Target, large ribosomal subunit protein uL23 from a Candidatus Woesearchaeota archaeon: MNPYEILNFPKTTEKAIRIMDSENKLVFSVKRTAKKPEIKKAVETAFKVKVERVRTLITPQGEKKAYITLTKDTPAMDLASDLGIM

Starting design, a 93-residue helical minibinder: MPRTPAELARAMLDLARRYAERFGDFPEFEENVEEAAELAERGYPAALLAMLMTLMRIALEFARTGDPREAREFEREIRRLAREVRELYRRRR

The predicted pose of the binder on its target:
Amino acid sequence: MNPYEILNFPKTTEKAIRIMDSENKLVFSVKRTAKKPEIKKAVETAFKVKVERVRTLITPQGEKKAYITLTKDTPAMDLASDLGIM
Amino acid sequence: MPRTPAELARAMLDLARRYAERFGDFPEFEENVEEAAELAERGYPAALLAMLMTLMRIALEFARTGDPREAREFEREIRRLAREVRELYRRRR
């Protein structure tokens, strides 16, 4: 499975970055048709993490955003140390 | 001497720009790179993580559609940047 057929890119706005840092969540733009189980699998595959919850919304511009809560055993900040594994 | 968060963010932008001519949809990456550098300097290193994830997205697309030798070179550069971020991130613990 290519997880980047589901995940477009992470959001790098100040709000999204604060959410990643403070709430242990990843914020991604995702394929408009992607469903929560597909997003969960894509993130777990791409980053070798466990996902606790996925929430999605559609922005007024028509973008689908996903808020991906990681388990407490997987600090979002530790992903930087593991990116070379991919 | 380790690079600062701002220097790393700029290096990531420069790397992404080498790919962007071949993968044409990174407006949010470029638009936010300077903000991401500022956020990393303010103690939000997640901005560098988000940039690295975007670079990996570019590299995977390039590996599917471009020259395999160039794709491997880009992945090596991303891995060097990731190691620098890891070292910077460790110092914040």
């Amino acid at each position: 499975m290519n997880p980047y057929e589901i995940l477009n890119f992470p959001k790098t706005t100040e709000k999204a970055i604060r959410i990643m840092d403070s709430e242990n969540k990843l914020v991604f733009s995702v394929k408009r048709t992607a469903k929560k189980p597909e997003i969960k699998k894509a993130v777990e595959t791409a980053f070798k993490v466990k996902v606790e919850r996925v929430r999605t919304l559609i922005t007024p511009q028509g973008e689908k955003k996903a808020y991906i809560t990681l388990t407490k055993d997987t600090p979002a900040m530790d992903l930087a140390s593991d990116l070379g594994i991919m | 001497m380790p690079r600062t968060p701002a220097e790393l963010a700029r290096a990531m932008l420069d790397l992404a720009r080498r790919y962007a001519e071949r993968f044409g949809d990174f407006p949010e990456f470029e638009e936010n790179v300077e903000e991401a550098a500022e956020l990393a300097e303010r103690g939000y290193p997640a901005a560098l993580l988000a940039m690295l994830m975007t670079l990996m997205r570019i590299a995977l697309e390039f590996a599917r559609t471009g020259d395999p030798r160039e794709a491997r070179e880009f992945e090596r550069e991303i891995r060097r940047l990731a190691r620098e971020v890891r070292e910077l991130y460790r110092r914040r613990r």

The site is a largely nonpolar patch that includes the target's F9, P10, I17, F28, F47, M77, L79 and A80, bordered by Y4, T12 and the charged E14 and R18. The binder lays helix 3 across it, with helices 2 and 4 on either side.

All structures and binding effects here come from prediction, not laboratory measurement. Each mutant changes the binder and is compared with the parent, the best design so far.

## Mutant 1: A50D

A50D is predicted to weaken binding. The binder's A50, in helix 3, rests against the target's P10, and with aspartate there the model cannot place the binder reliably. A likely reason is that a carboxylate gives up water to enter this nonpolar spot and gets little in return.

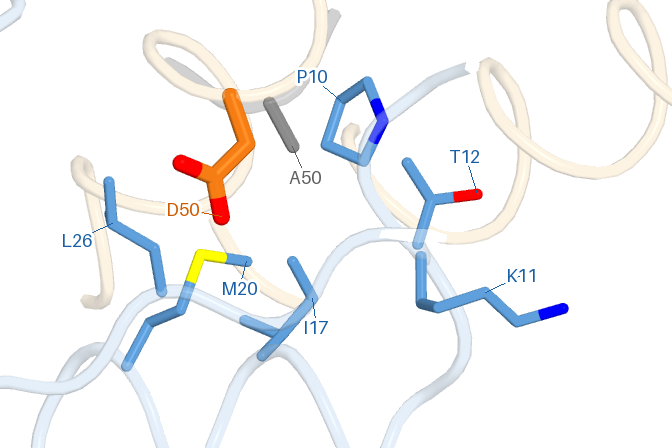
A50D overlaid on the parent's pose near the target's P10 and I17, with the old side chain gray, the new one orange and target residues blue. The close-ups each come from a single predicted structure, whose polar contacts are dashed; a bond that most other predictions lack is treated as absent in the text.

## Mutant 2: N32V + L52R

With N32V + L52R, the modelled interface deteriorates. The binder's N32 hydrogen bonds to the target's T12, while its L52 grazes the target's L83. Valine has no side-chain hydrogen bond to offer, and arginine brings charge toward a leucine. The mutant's pose is uncertain, and either change could be responsible.

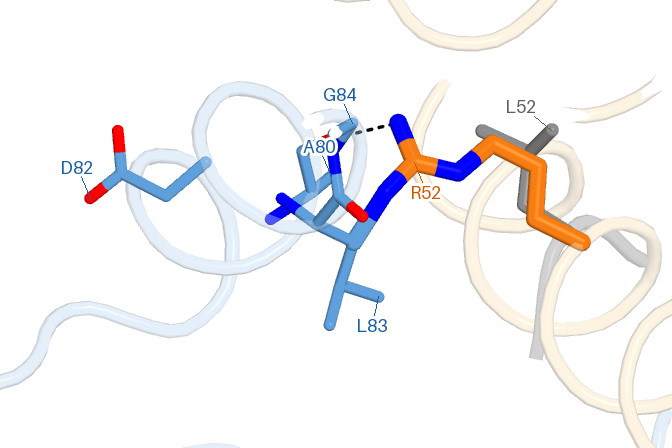
L52R beside the target's A80, D82 and L83.

## Mutant 3: E28W + A46R + Y89D

Predicted binding weakens with E28W + A46R + Y89D. In the parent, E28 lies against the target's F9, and A46 and Y89 both meet the target's M77. Surrounding that methionine with two charged side chains may be costly, but no dependable pose emerges, and the tryptophan could also contribute.

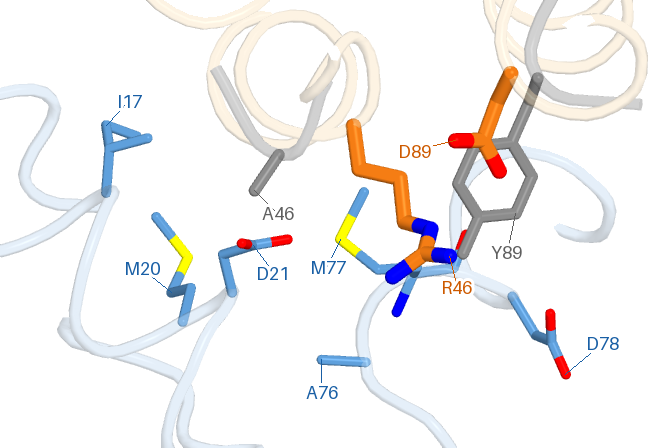
A46R and Y89D overlaid on the parent's pose, near the target's M20, M77 and D78.

## Mutant 4: R42D

R42D on its own is predicted to weaken binding. The binder's R42, in helix 2, forms a salt bridge with the target's E14, though it also sits near the target's like-charged R18. Aspartate leaves the docking unresolved, which suggests that keeping the bridge matters more than easing the repulsion.

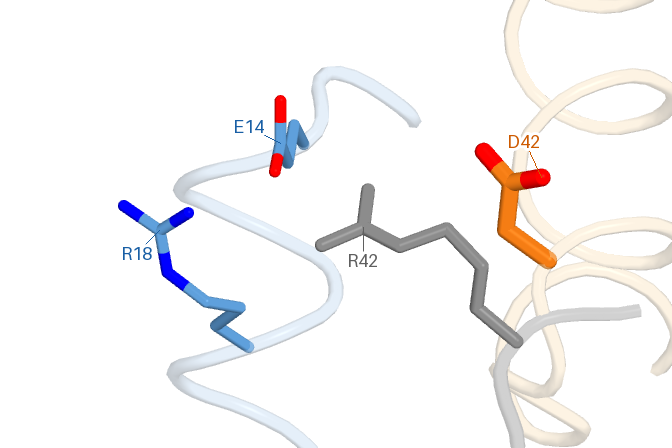
R42D with the target's E14 and R18.

## Mutant 5: A50E + R57K + R93S

The modelled interface deteriorates under A50E + R57K + R93S. The parent's R57 leans on the target's Y4 and hydrogen bonds to the backbone of its L7 and N8, and the parent's R93 pairs with the target's D78. Lysine offers fewer hydrogen bonds, serine cannot form a salt bridge, and position 50 again brings an acid toward the target's P10. With no settled pose, these costs cannot be separated.

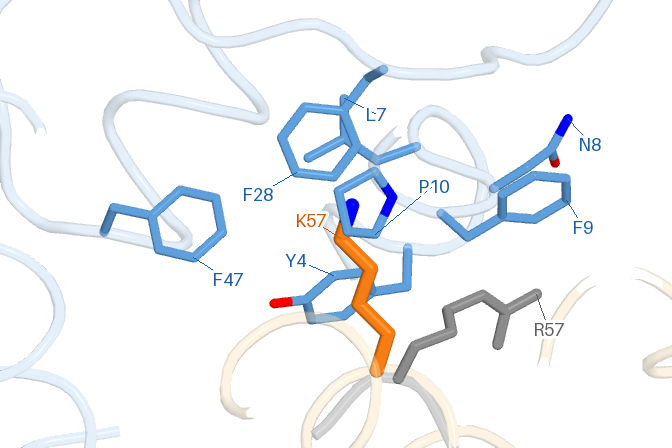
R57K overlaid on the parent's pose, near the target's Y4, L7 and N8.

## Mutant 6: L49Y + E75Y + R86E

L49Y + E75Y + R86E is expected to weaken binding. The binder's L49 nestles among the target's A76, L79 and A80, where tyrosine may be too bulky. Its E75 only brushes the target's M86, and its R86 lies on the target's S81. Crowding remains a guess, since three residues change and the binder's placement becomes unreliable.

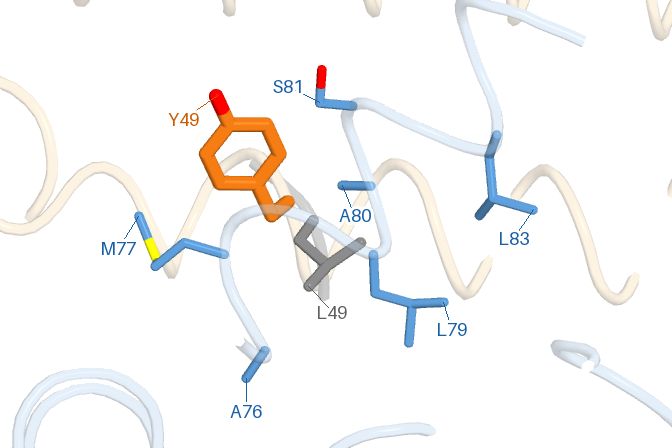
L49Y among the target's A76, L79 and A80.

## Mutant 7: E28R + A46S + A82E

For E28R + A46S + A82E, predicted binding is again weaker. These changes reverse a charge beside the target's F9, put a hydroxyl by its M77, and add an acid just within reach of its A80 and G84. The model finds no convincing arrangement. Extra polarity near nonpolar surface is one possible cause.

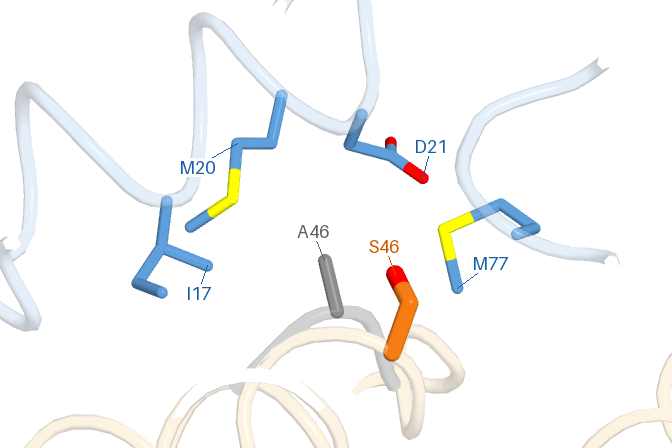
A46S overlaid on the parent's pose, near the target's I17, M20 and M77.

## Mutant 8: Y89I

Y89I leaves predicted binding essentially unchanged. In helix 4, isoleucine covers the target's M77 as tyrosine does, so nonpolar contact seems enough without the ring or hydroxyl. The starting design remains the parent.

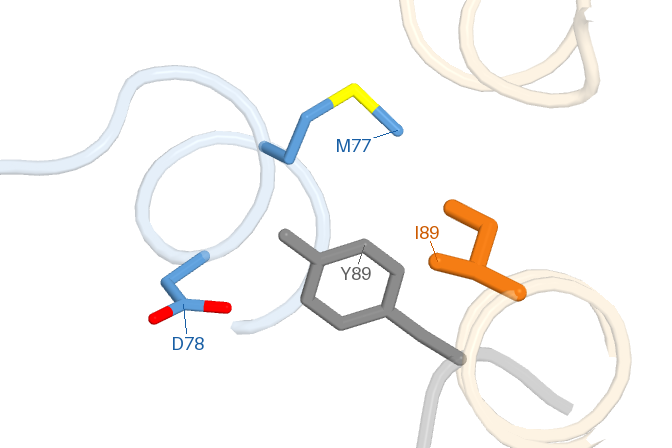
Y89I next to the target's M77 and D78.

## Mutant 9: L60E

L60E is predicted to strengthen binding. Glutamate at this helix 3 position keeps leucine's contact with the target's Y4. Elsewhere, the binder's F26 and R57 gain packing against the target's F9 and N8 respectively, while its L49 loses the target's A80. A polar tip may suit the rim of the site, though the contacts offer no clear explanation. This mutant becomes the parent.

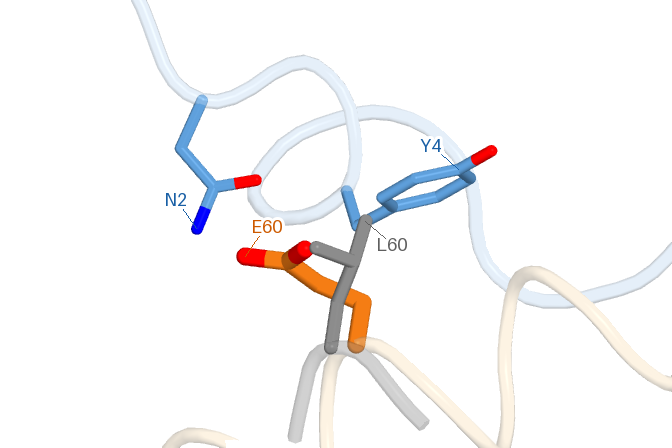
L60E near the target's N2 and Y4.

## Mutant 10: E35M + R42Y + A47G

With E35M + R42Y + A47G, the modelled interface deteriorates sharply. The parent's E35 only skims the target's T12 and T13, but R42 supplies the salt bridge to its E14, and A47 touches its I17. Tyrosine forfeits the bridge, while glycine removes a methyl group and can loosen a helix. Both may help explain why no reliable pose survives.

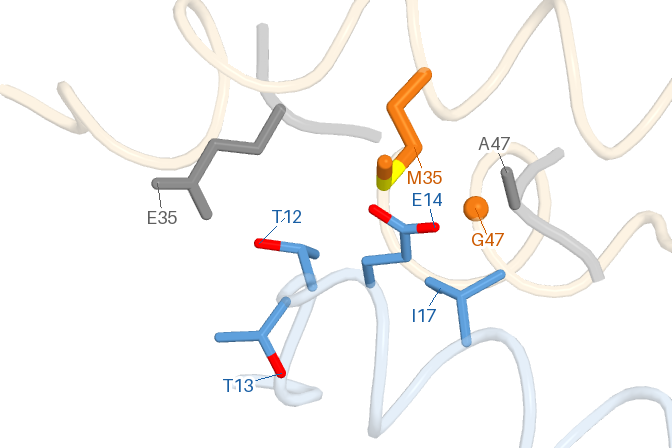
E35M and A47G overlaid on the parent's pose, near the target's T12, E14 and I17.

## Mutant 11: R86K

R86K makes no appreciable difference to predicted binding. Lysine, also long and positive, rests on the target's S81 as arginine does. The binder's F29 picks up the target's F9, and its R57 loses packing against the target's N8. The change is not kept.

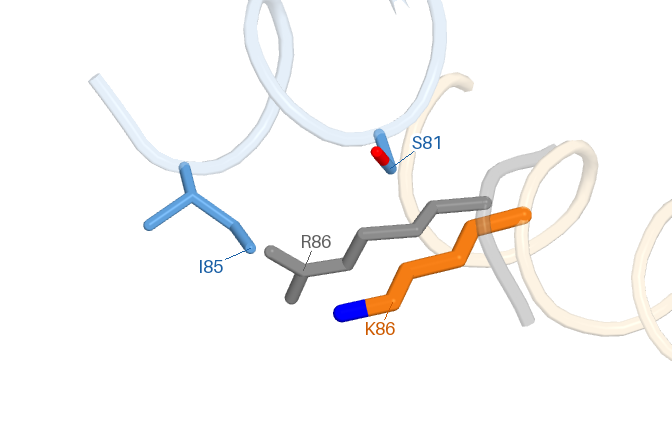
R86K beside the target's S81 and I85.

## Mutant 12: L49I + T54V + E70D

The modelled interface improves greatly with L49I + T54V + E70D. The parent's L49 touches the target's A76, M77 and L79, whereas isoleucine meets M20, L79 and A80. The binder's T54 touches the target's F9 and P10; valine keeps only P10, replacing a hydroxyl with a methyl. Position 70 has no lasting target contact either way.

The binder's N32 also gains a hydrogen bond to the target's P10 backbone, and its Y44 gains one to the target's E14, while a few packing contacts elsewhere disappear. A better nonpolar fit along helix 3 is a plausible reading, but no change is tested alone. All three are carried forward.

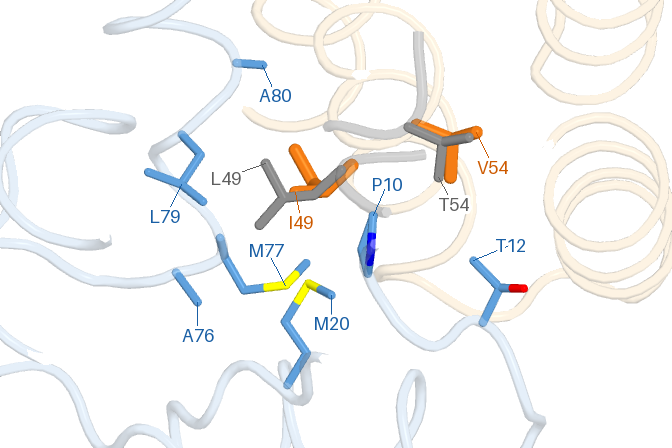
L49I and T54V with the target's P10, M20, L79 and A80.

## Mutant 13: R57M

R57M is predicted to weaken binding severely. The parent's arginine lies on the target's Y4 and hydrogen bonds to its N8 backbone. Methionine touches the target's Y4, L7 and F47 and has a backbone hydrogen bond to Y4, but the bond to N8 is gone, as is the one from the binder's N32 to the target's P10. Added nonpolar contact apparently cannot replace arginine's polar anchoring.

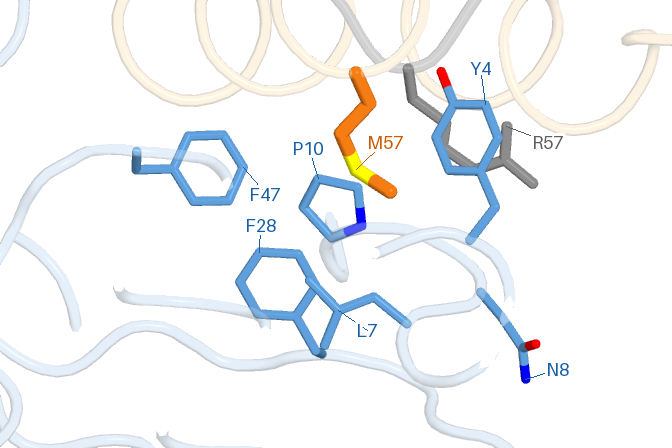
R57M among the target's Y4, L7, N8 and F47.

## Mutant 14: R10E + I58L

Predicted binding holds about level with R10E + I58L. Neither position, in helices 1 and 3 respectively, makes steady contact with the target before or after, which probably explains why even a charge reversal is tolerated. A few contacts shift elsewhere, and the parent stays.

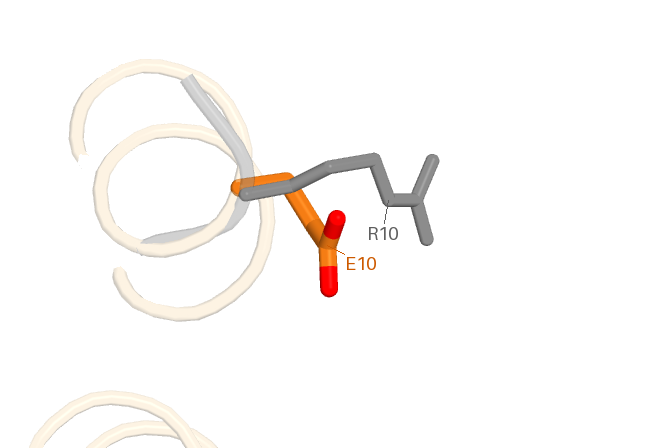
R10E, with no target residue close enough to be drawn.

## Mutant 15: A46V + A47V

A46V + A47V makes the modelled interface deteriorate badly. The binder's A46 fits against the target's I17, M20 and M77, and its A47 also meets I17. With two valines, the pose becomes uncertain. Nonpolar character alone seems insufficient: at least one position may lack room, and valine also favors helices less than alanine does.

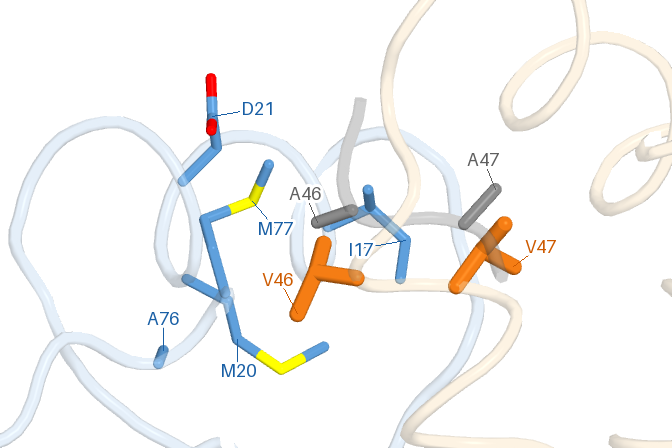
A46V and A47V facing the target's I17, M20 and M77.

## Mutant 16: R57E + R93V

A large loss of binding is predicted for R57E + R93V. Glutamate cannot donate arginine's hydrogen bond to the target's N8 backbone, and valine cannot pair with the target's D78. The model gives no trustworthy placement. This fits the R57M result, though the share due to position 93 is unknown.

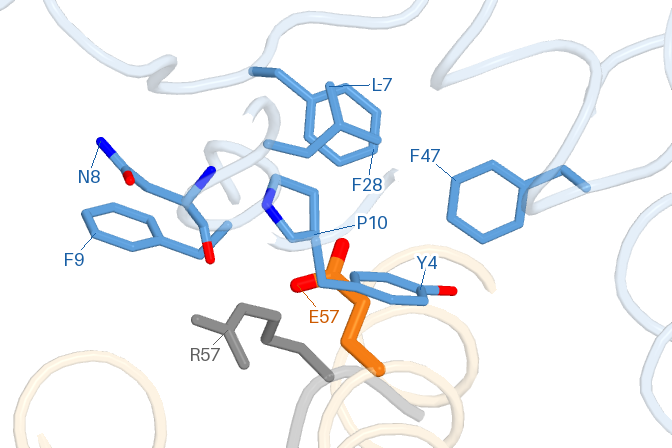
R57E near the target's Y4, L7 and N8.

## Mutant 17: N32L + M56Q

N32L + M56Q is predicted to strengthen binding. Leucine gives up asparagine's hydrogen bond to the target's P10 and its packing on T12, but keeps the backbone bond to T12 and reaches the target's F9. Glutamine abandons methionine's contact with the target's L83 and just grazes its Y4.

Covering F9 may compensate for the lost bond, although either change could drive the gain. The earlier valine at 32 came with L52R, so it offers no clean comparison. Both changes are kept.

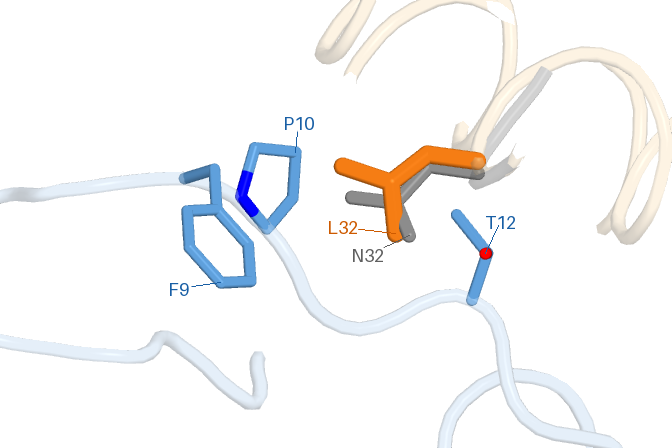
N32L beside the target's F9, P10 and T12.

## The resulting design

The best design is mutant 17, carrying N32L + L49I + T54V + M56Q + L60E + E70D. It is predicted to bind far more strongly than the starting design, and its interface is modelled with confidence.

Final sequence: MPRTPAELARAMLDLARRYAERFGDFPEFEELVEEAAELAERGYPAALIAMLMVLQRIAEEFARTGDPRDAREFEREIRRLAREVRELYRRRR

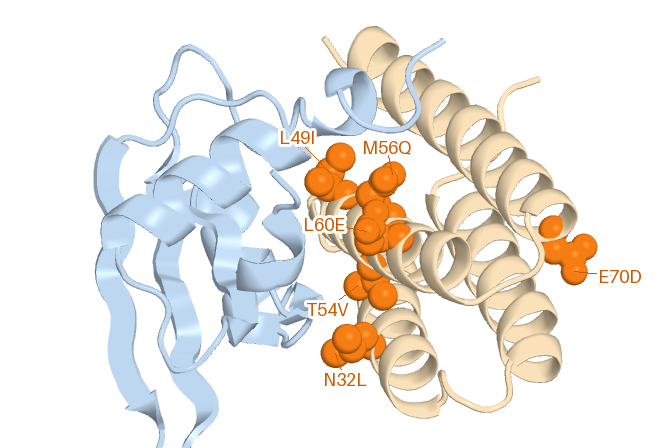
The final complex, with the target pale blue, the binder pale orange and side chains that differ from the start as orange spheres.

## What this target wants

The predictions favor a closely fitted nonpolar face on helix 3. Small alanines at binder positions 46, 47 and 50 sit against the target's I17. Larger side chains fill in around them: I49 on the target's M20, M77 and L79, L52 on its A80 and L83, M53 on its P10, L26, F28 and F47, and V54 on its P10. On the flanks, the binder's F29 and L32 cover the target's F9, and tyrosine or isoleucine at 89 covers its M77.

Around that core, the predictions favor arginine at 57 for its hydrogen bond to the target's N8 backbone, and glutamate over leucine at 60. The binder's Y44 hydrogen bonds to the target's E14 and R18, and position 86 accepts arginine or lysine. Arginine also fares best among the residues tried at 42, although its salt bridge is not among the final contacts.

The clearest things to avoid are an acid at 50 or 42 and the loss of R57. Combined changes also caution against enlarging the alanines at 46 and 47, putting a bulky ring at 49, or bringing charge against the target's M77.